Nanobody mutations against an Escherichia autotransporter

How can one small protein complement a surface that mixes charged, polar and greasy side chains across β-strands, loops and a proline-rich stretch? That is the problem posed by this site on an Escherichia autotransporter outer membrane beta-barrel domain-containing protein, of which the sequence below may be just one domain. All structures and changes in binding described here come from computation, not experiment.

Target: NDSLGTGTVNTAGTLILGNAGAPVMLASSQVNITENGTLSGYGGVAGNVTNSGTLDLRADAPGNVLTVGGNYTGNNGTLLMNTVLGDDSSVTDKLVIKGDASGQTRVAVTNAGGTGAQTLNGIELIHVDGNADSAEFVQAGRIAAGAYDYRLGRGQGSNSGNWYLTSGKNTPDPEPTPTPDPGSKPEPAPGAYDNDLRPQA

Starting nanobody: EVKLVESGGGLVQPGGSLRLSCAASGSISSLFFVGWYRQTPGKQRDLVADISSNGNTLYGDSVKGRFTISRDNTKNTVYLQMNSLKPEDTAVYYCYGFKSSDDEYWGQGTQVTVSS

In silico complex, binder last:
Amino acid sequence: NDSLGTGTVNTAGTLILGNAGAPVMLASSQVNITENGTLSGYGGVAGNVTNSGTLDLRADAPGNVLTVGGNYTGNNGTLLMNTVLGDDSSVTDKLVIKGDASGQTRVAVTNAGGTGAQTLNGIELIHVDGNADSAEFVQAGRIAAGAYDYRLGRGQGSNSGNWYLTSGKNTPDPEPTPTPDPGSKPEPAPGAYDNDLRPQA
Amino acid sequence: EVKLVESGGGLVQPGGSLRLSCAASGSISSLFFVGWYRQTPGKQRDLVADISSNGNTLYGDSVKGRFTISRDNTKNTVYLQMNSLKPEDTAVYYCYGFKSSDDEYWGQGTQVTVSS
């Protein structure tokens, strides 16, 4: 189901854009993915996206690039992606946001047959052309392949508005530090990666 | 701030059931997601299940179909119903809550042992 016209679209269920051979750029100025809704498929949205439900980039094969032409707002929604977990050149689904990004989005990455490798700069999963200072893309669960664990985090320097998977060799996680009684400062347990993908880092 | 306290762990035979509870001292409705991780000594933590503020759930592959996560915002409690338990489910189960980039909360853990 390719186009629903212009203006605002609220997903009531699953909205699928185009197909692999015929991606669709939905002309809508605003797409609201509702709590029980899913947006998936190929192409993108010309306008803004607010994600309160599921943005599912997983397609027939990894490497799907879905574009938001305007701003992306995470309203506690979920982003589902496939990645062939390897080094920096890994094939991966990617979200491209031409405007600003804000809000919180839970990101679940499934390994699409990768065997794991050490990254240098990381595998870019989310690219934001505009301002992303108020956005959080939060890793859901453990991402691993072979001897490597992967963490989702912002890039460095001029890439700090984009999000990458970076790898490190599998190591035991530190045991969690329980949240102290009220009035105490929590001390989170850092990961073993170059970037800490946990929200408090 | 939110303090998380687990209960319901224990020893159970293979094929049995347990229900874990995670009681929060603050409002769990303020958390983006809350759920359960498990860890055996010397290993990585694995996601067991979590539930987001808008009700979306995620499950680890090894527990799908056997475990069910739920929450009761009025009781500030998250539940993990664990059915068809296997020896591989033996671990310390930690309640985990995430509110924002600087607000992550862990419980003390509760031991689950699945053994004849």

Numbering runs sequentially along each chain rather than following an antibody scheme. Each mutant is compared with the parent sequence, meaning the best design so far.

1. Q: What does D50Q do in the binder's CDR2?

A: The predicted effect is strongly negative. Asp50 forms a salt bridge with target Arg106, whereas the mutant has no reliable pose. Glutamine is longer and neutral, so it probably cannot replace the charge pairing.

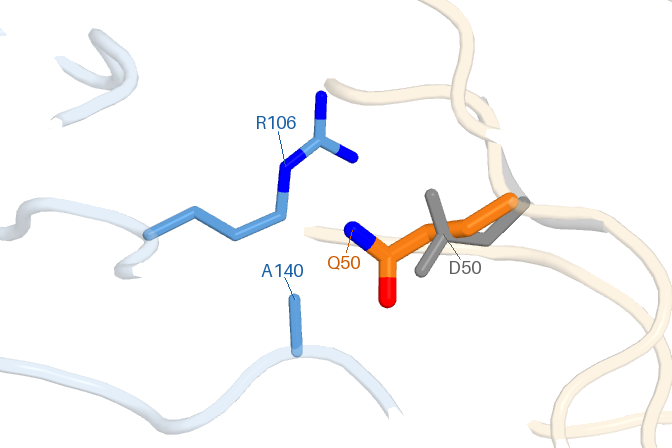
D50Q overlaid on the parent pose, with the old side chain gray, the new one orange and target Arg106 and Ala140 blue. Each close-up shows one of several predicted models, with close polar atoms joined by dashes; a bond that most other predictions lack is treated as absent in the text.

2. Q: How does D102G, in CDR3, fare?

A: It has a large negative predicted effect. Binder Asp102 makes no lasting target contact, yet the glycine mutant cannot be placed with confidence. The contacts do not explain this; perhaps aspartate helps shape the loop.

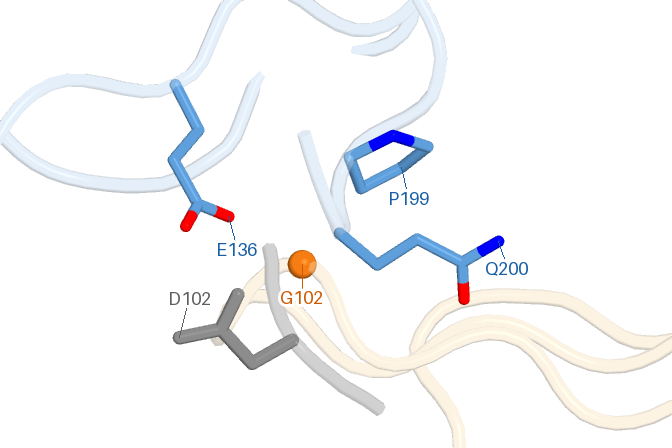
D102G overlaid on the parent pose, with target Glu136, Pro199 and Gln200.

3. Q: What follows from N56Y in CDR2?

A: The predicted effect is negative. Binder Asn56 hydrogen-bonds through its backbone to target Arg106, and with tyrosine the pose becomes uncertain. A bulky ring may disturb the backbone position that this bond needs.

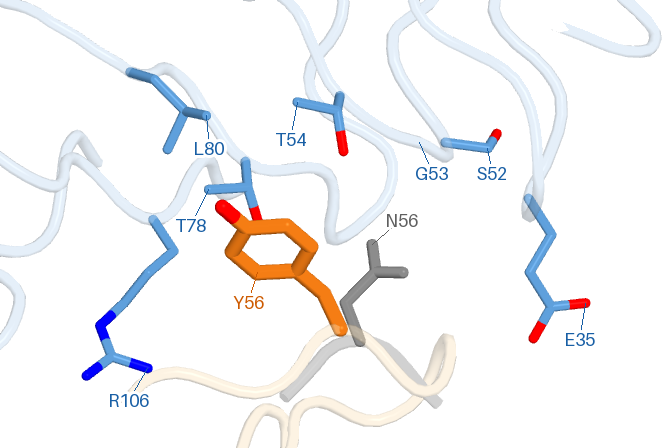
N56Y with target residues including Glu35, Thr54, Leu80 and Arg106.

4. Q: What happens with F33N in CDR1?

A: The prediction is strongly negative. Binder Phe33 rests against target Arg106 and Val138, while the mutant finds no dependable pose. A small polar amide likely cannot cover these side chains as an aromatic ring does.

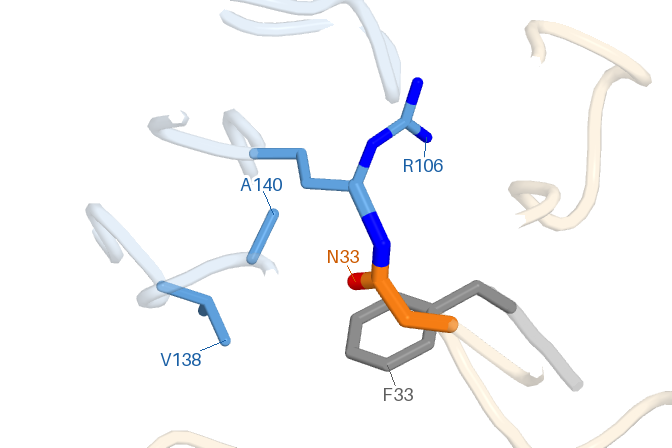
F33N with target Arg106, Val138 and Ala140.

5. Q: How does S52G, in CDR2, compare?

A: Its predicted effect is negative. Binder Ser52 grazes target Asn76 and Arg106; glycine grazes only Arg106. Binder Phe32 gains contact with target Val138, but binder Asn54 stops packing against target Glu35. Added flexibility may loosen CDR2.

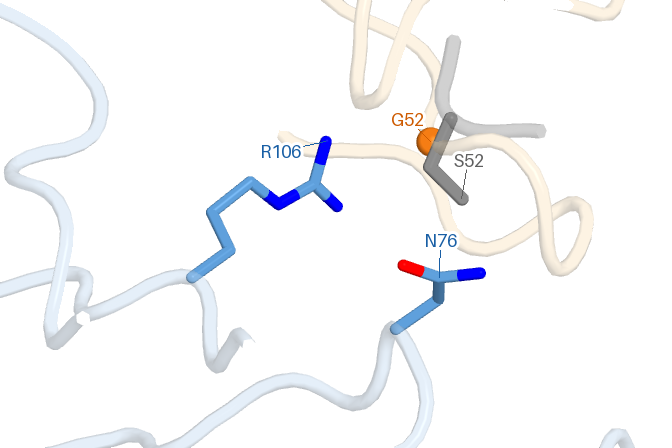
S52G with target Asn76 and Arg106.

6. Q: What does Y96F do at the base of CDR3?

A: The predicted effect is neutral. Neither ring holds a steady target contact, so the hydroxyl seems dispensable. Binder Gln108 loses its packing against target Pro178 without evident cost, and the parent sequence stays.

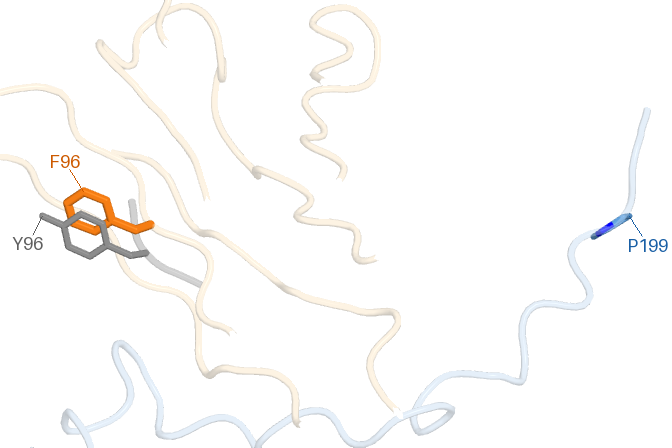
Y96F with target Pro199.

7. Q: What about F33E in CDR1?

A: A strongly negative effect is predicted. The ring that lies on target Arg106 and Val138 is gone, and no trustworthy pose emerges. Glutamate could in principle pair with arginine, but this result and F33N suggest that the position needs a broad nonpolar surface.

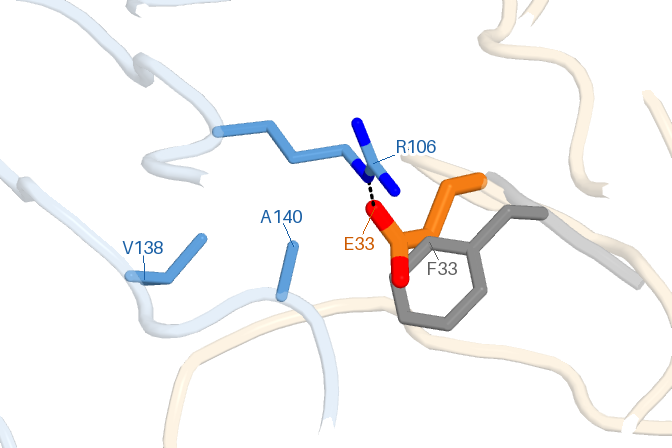
F33E with target Arg106, Val138 and Ala140.

8. Q: How does Y105F, in CDR3, perform?

A: The predicted effect is negligible. Phenylalanine lies against target Thr179 as tyrosine does, so the ring appears sufficient for that contact. The mutation is not kept.

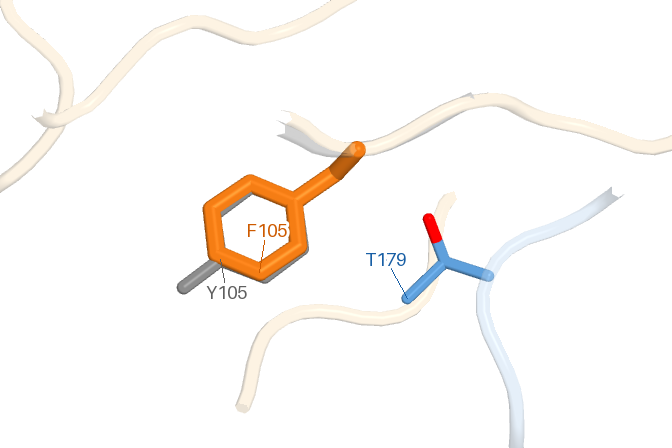
Y105F with target Thr179.

9. Q: What comes of D50K in CDR2?

A: The predicted effect is heavily negative. An acid paired with target Arg106 becomes a base, and the binding arrangement is left unresolved. Lysine cannot form that salt bridge and may repel the arginine.

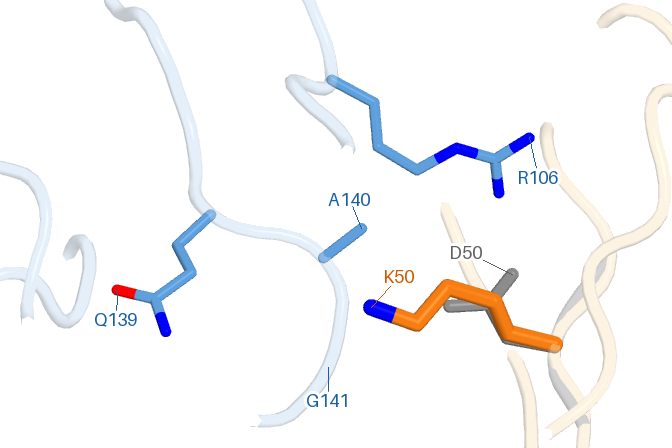
D50K overlaid on the parent pose, with target Arg106, Gln139, Ala140 and Gly141.

10. Q: And D50N at the same position?

A: This mutation is predicted to be negative, though less so than D50Q or D50K. Again the model gives no firm pose. Asparagine keeps roughly the shape of aspartate without its charge, suggesting that the salt bridge to target Arg106 matters in itself.

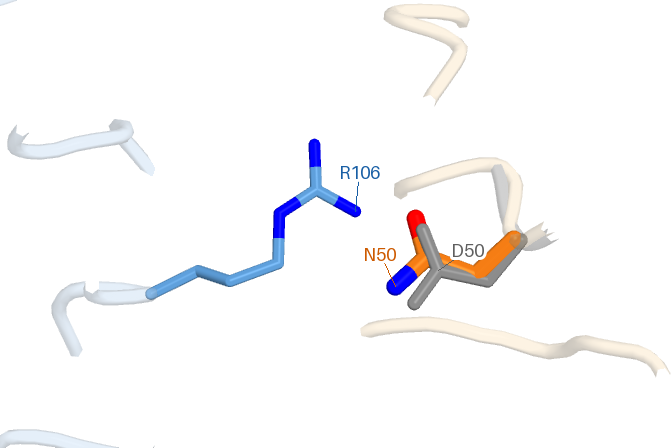
D50N overlaid on the parent pose, with target Arg106.

11. Q: What does D103G do in CDR3?

A: The predicted effect is positive, and this mutant becomes the parent sequence. Neither aspartate nor glycine holds a steady target contact here, but other contacts change. Binder Phe32 gains packing on target Val138, and binder Ser100 hydrogen-bonds to target Gln104 in place of the backbone of binder Lys99. Binder Ser101 loses a hydrogen bond to target Glu136, and binder Tyr105 leaves target Thr179. The benefit seems indirect, perhaps from letting CDR3 settle differently.

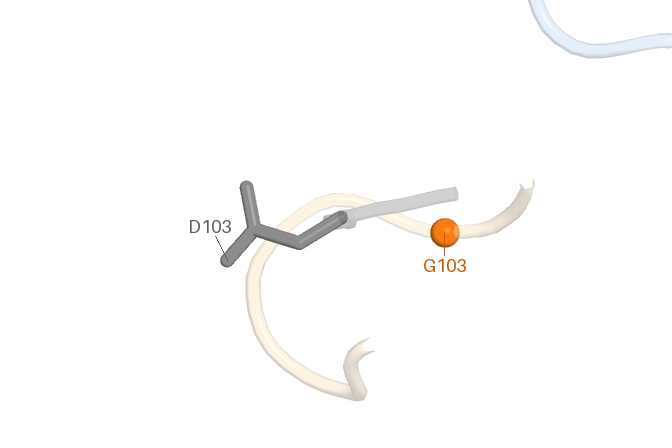
D103G, with no target residue close enough to draw.

12. Q: How does D50W, in CDR2, fare?

A: The predicted effect is sharply negative. The salt bridge to target Arg106 gives way to an uncertain pose. Tryptophan can stack on arginine, but here it removes the charge and probably crowds the site.

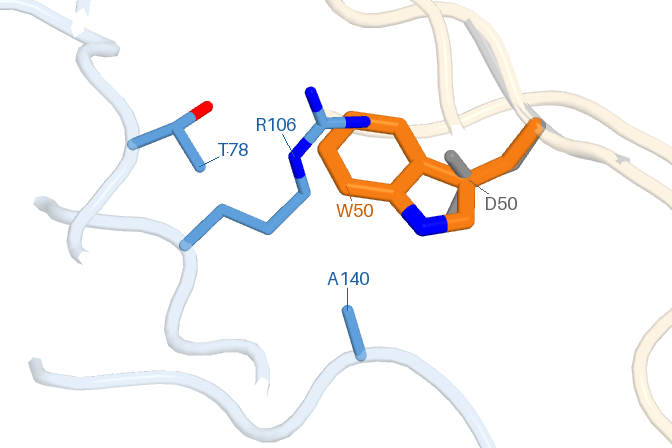
D50W overlaid on the parent pose, with target Thr78, Arg106 and Ala140.

13. Q: What follows from T57A in CDR2?

A: Predicted binding is essentially unchanged. Both side chains only brush target Arg106, so threonine likely contributes little. Binder Asn56 gains a hydrogen bond to the backbone of target Glu35, but the mutation is not carried forward.

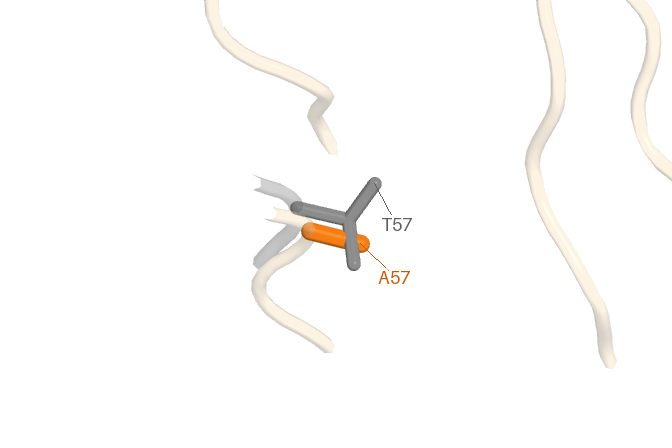
T57A, with no target residue within drawing range.

14. Q: What happens with S52P in CDR2?

A: The predicted effect is strongly negative. Proline packs against target Arg106, which serine only skims, and binder Asp50 gains packing there too. However, the pose shifts: binder Gln39 and Ser100 lose hydrogen bonds to the target's Asp173 backbone and Gln104, respectively, and binder Gln44 stops packing on target Thr171. Together with S52G, this suggests that CDR2 needs the backbone geometry serine provides.

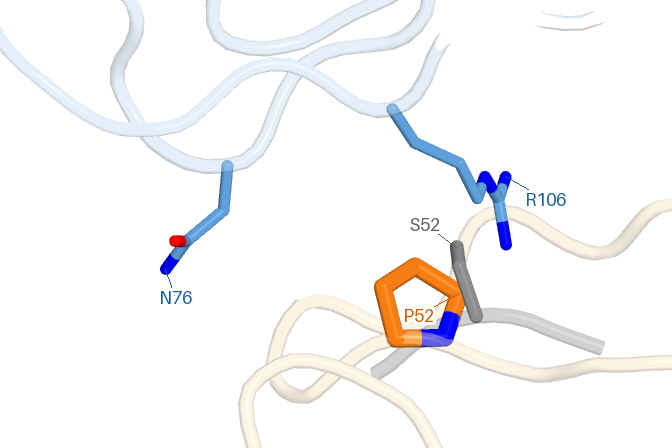
S52P with target Asn76 and Arg106.

15. Q: How does N56D, in CDR2, compare?

A: Its predicted effect is very negative. The parent's backbone hydrogen bond to target Arg106 needs no particular side chain, yet the mutant has no convincing pose. The new charge may clash with nearby target Glu35. With N56Y, this points to a preference for a compact, neutral residue.

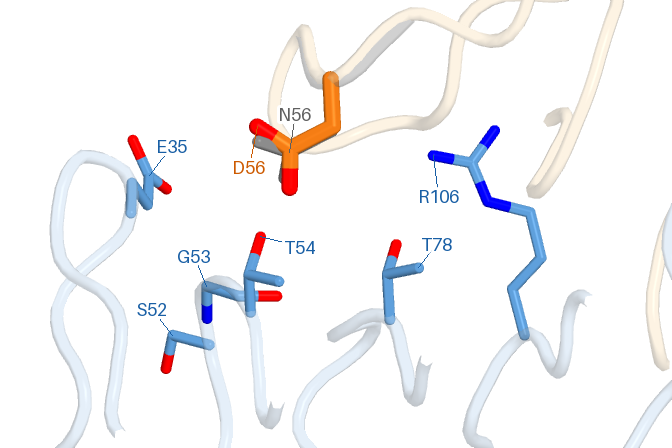
N56D overlaid on the parent pose, with target residues including Glu35, Thr54 and Arg106.

16. Q: What does F98R do in CDR3?

A: A positive effect is predicted, making this the new parent sequence, with D103G retained. Arginine packs on target Val138 as phenylalanine does, presumably through its hydrocarbon stem. The pose shifts and binder Phe33 gains target Ala140, while binder Asn54 stops packing on target Asn76 and binder Ser100 loses its bond to target Gln104. The positive charge may suit nearby target Glu136, although no salt bridge appears.

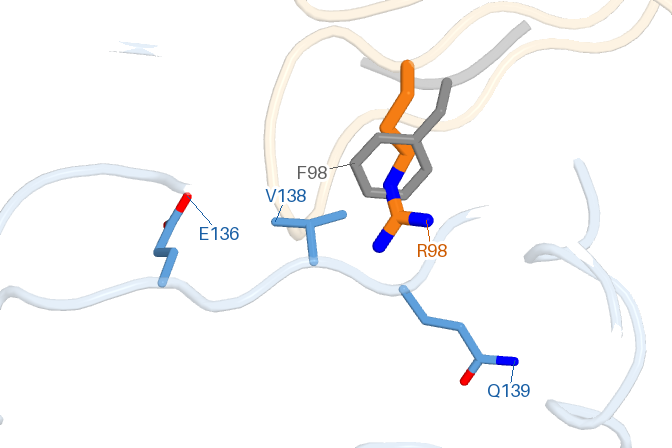
F98R with target Glu136, Val138 and Gln139.

17. Q: How does Y105F perform in this parent sequence?

A: The predicted effect is neutral. Neither tyrosine nor phenylalanine now makes a lasting target contact, so the hydroxyl again seems unimportant. Tyrosine stays.

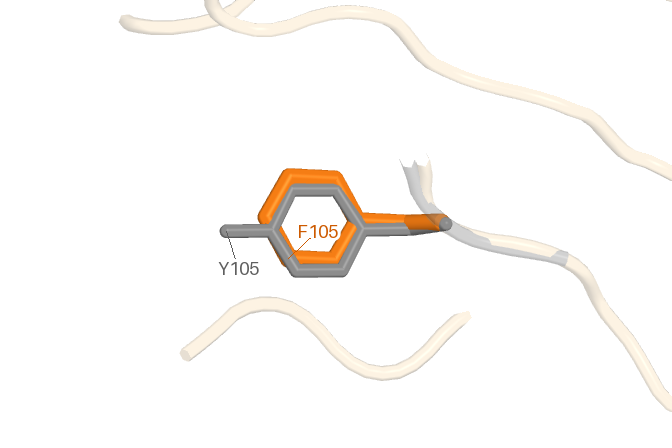
Y105F, with the parent binder overlaid on the new pose and no target residue near enough to draw.

The best design overall is F98R+D103G. It has a confidently modelled interface and is predicted to bind far better than the starting nanobody.

Final nanobody: EVKLVESGGGLVQPGGSLRLSCAASGSISSLFFVGWYRQTPGKQRDLVADISSNGNTLYGDSVKGRFTISRDNTKNTVYLQMNSLKPEDTAVYYCYGRKSSDGEYWGQGTQVTVSS

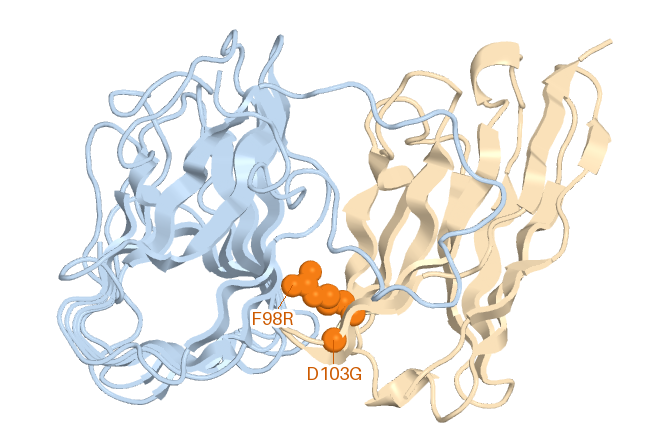
The final complex, with the target pale blue, the binder pale orange and the side chains changed by F98R+D103G as orange spheres.

What does this target want from a binder? The predictions favor a surface built around target Arg106 and Val138. On the binder, that means a short acid at position 50 to pair with the arginine, an aromatic ring at 33 to cover both residues, and asparagine at 56, whose backbone bonds to the arginine. Binder Phe32 and Leu58 add packing, and framework Gln39, Gln44 and Arg45 hold the target's proline-rich stretch, though these positions are untested.

The predictions also favor binder Ser52 and Asp102, with arginine at 98 and glycine at 103, while the hydroxyls at 57, 96 and 105 appear optional. They argue against neutral or basic residues at 50, polar replacements at 33, bulk or negative charge at 56, glycine or proline at 52, and glycine at 102.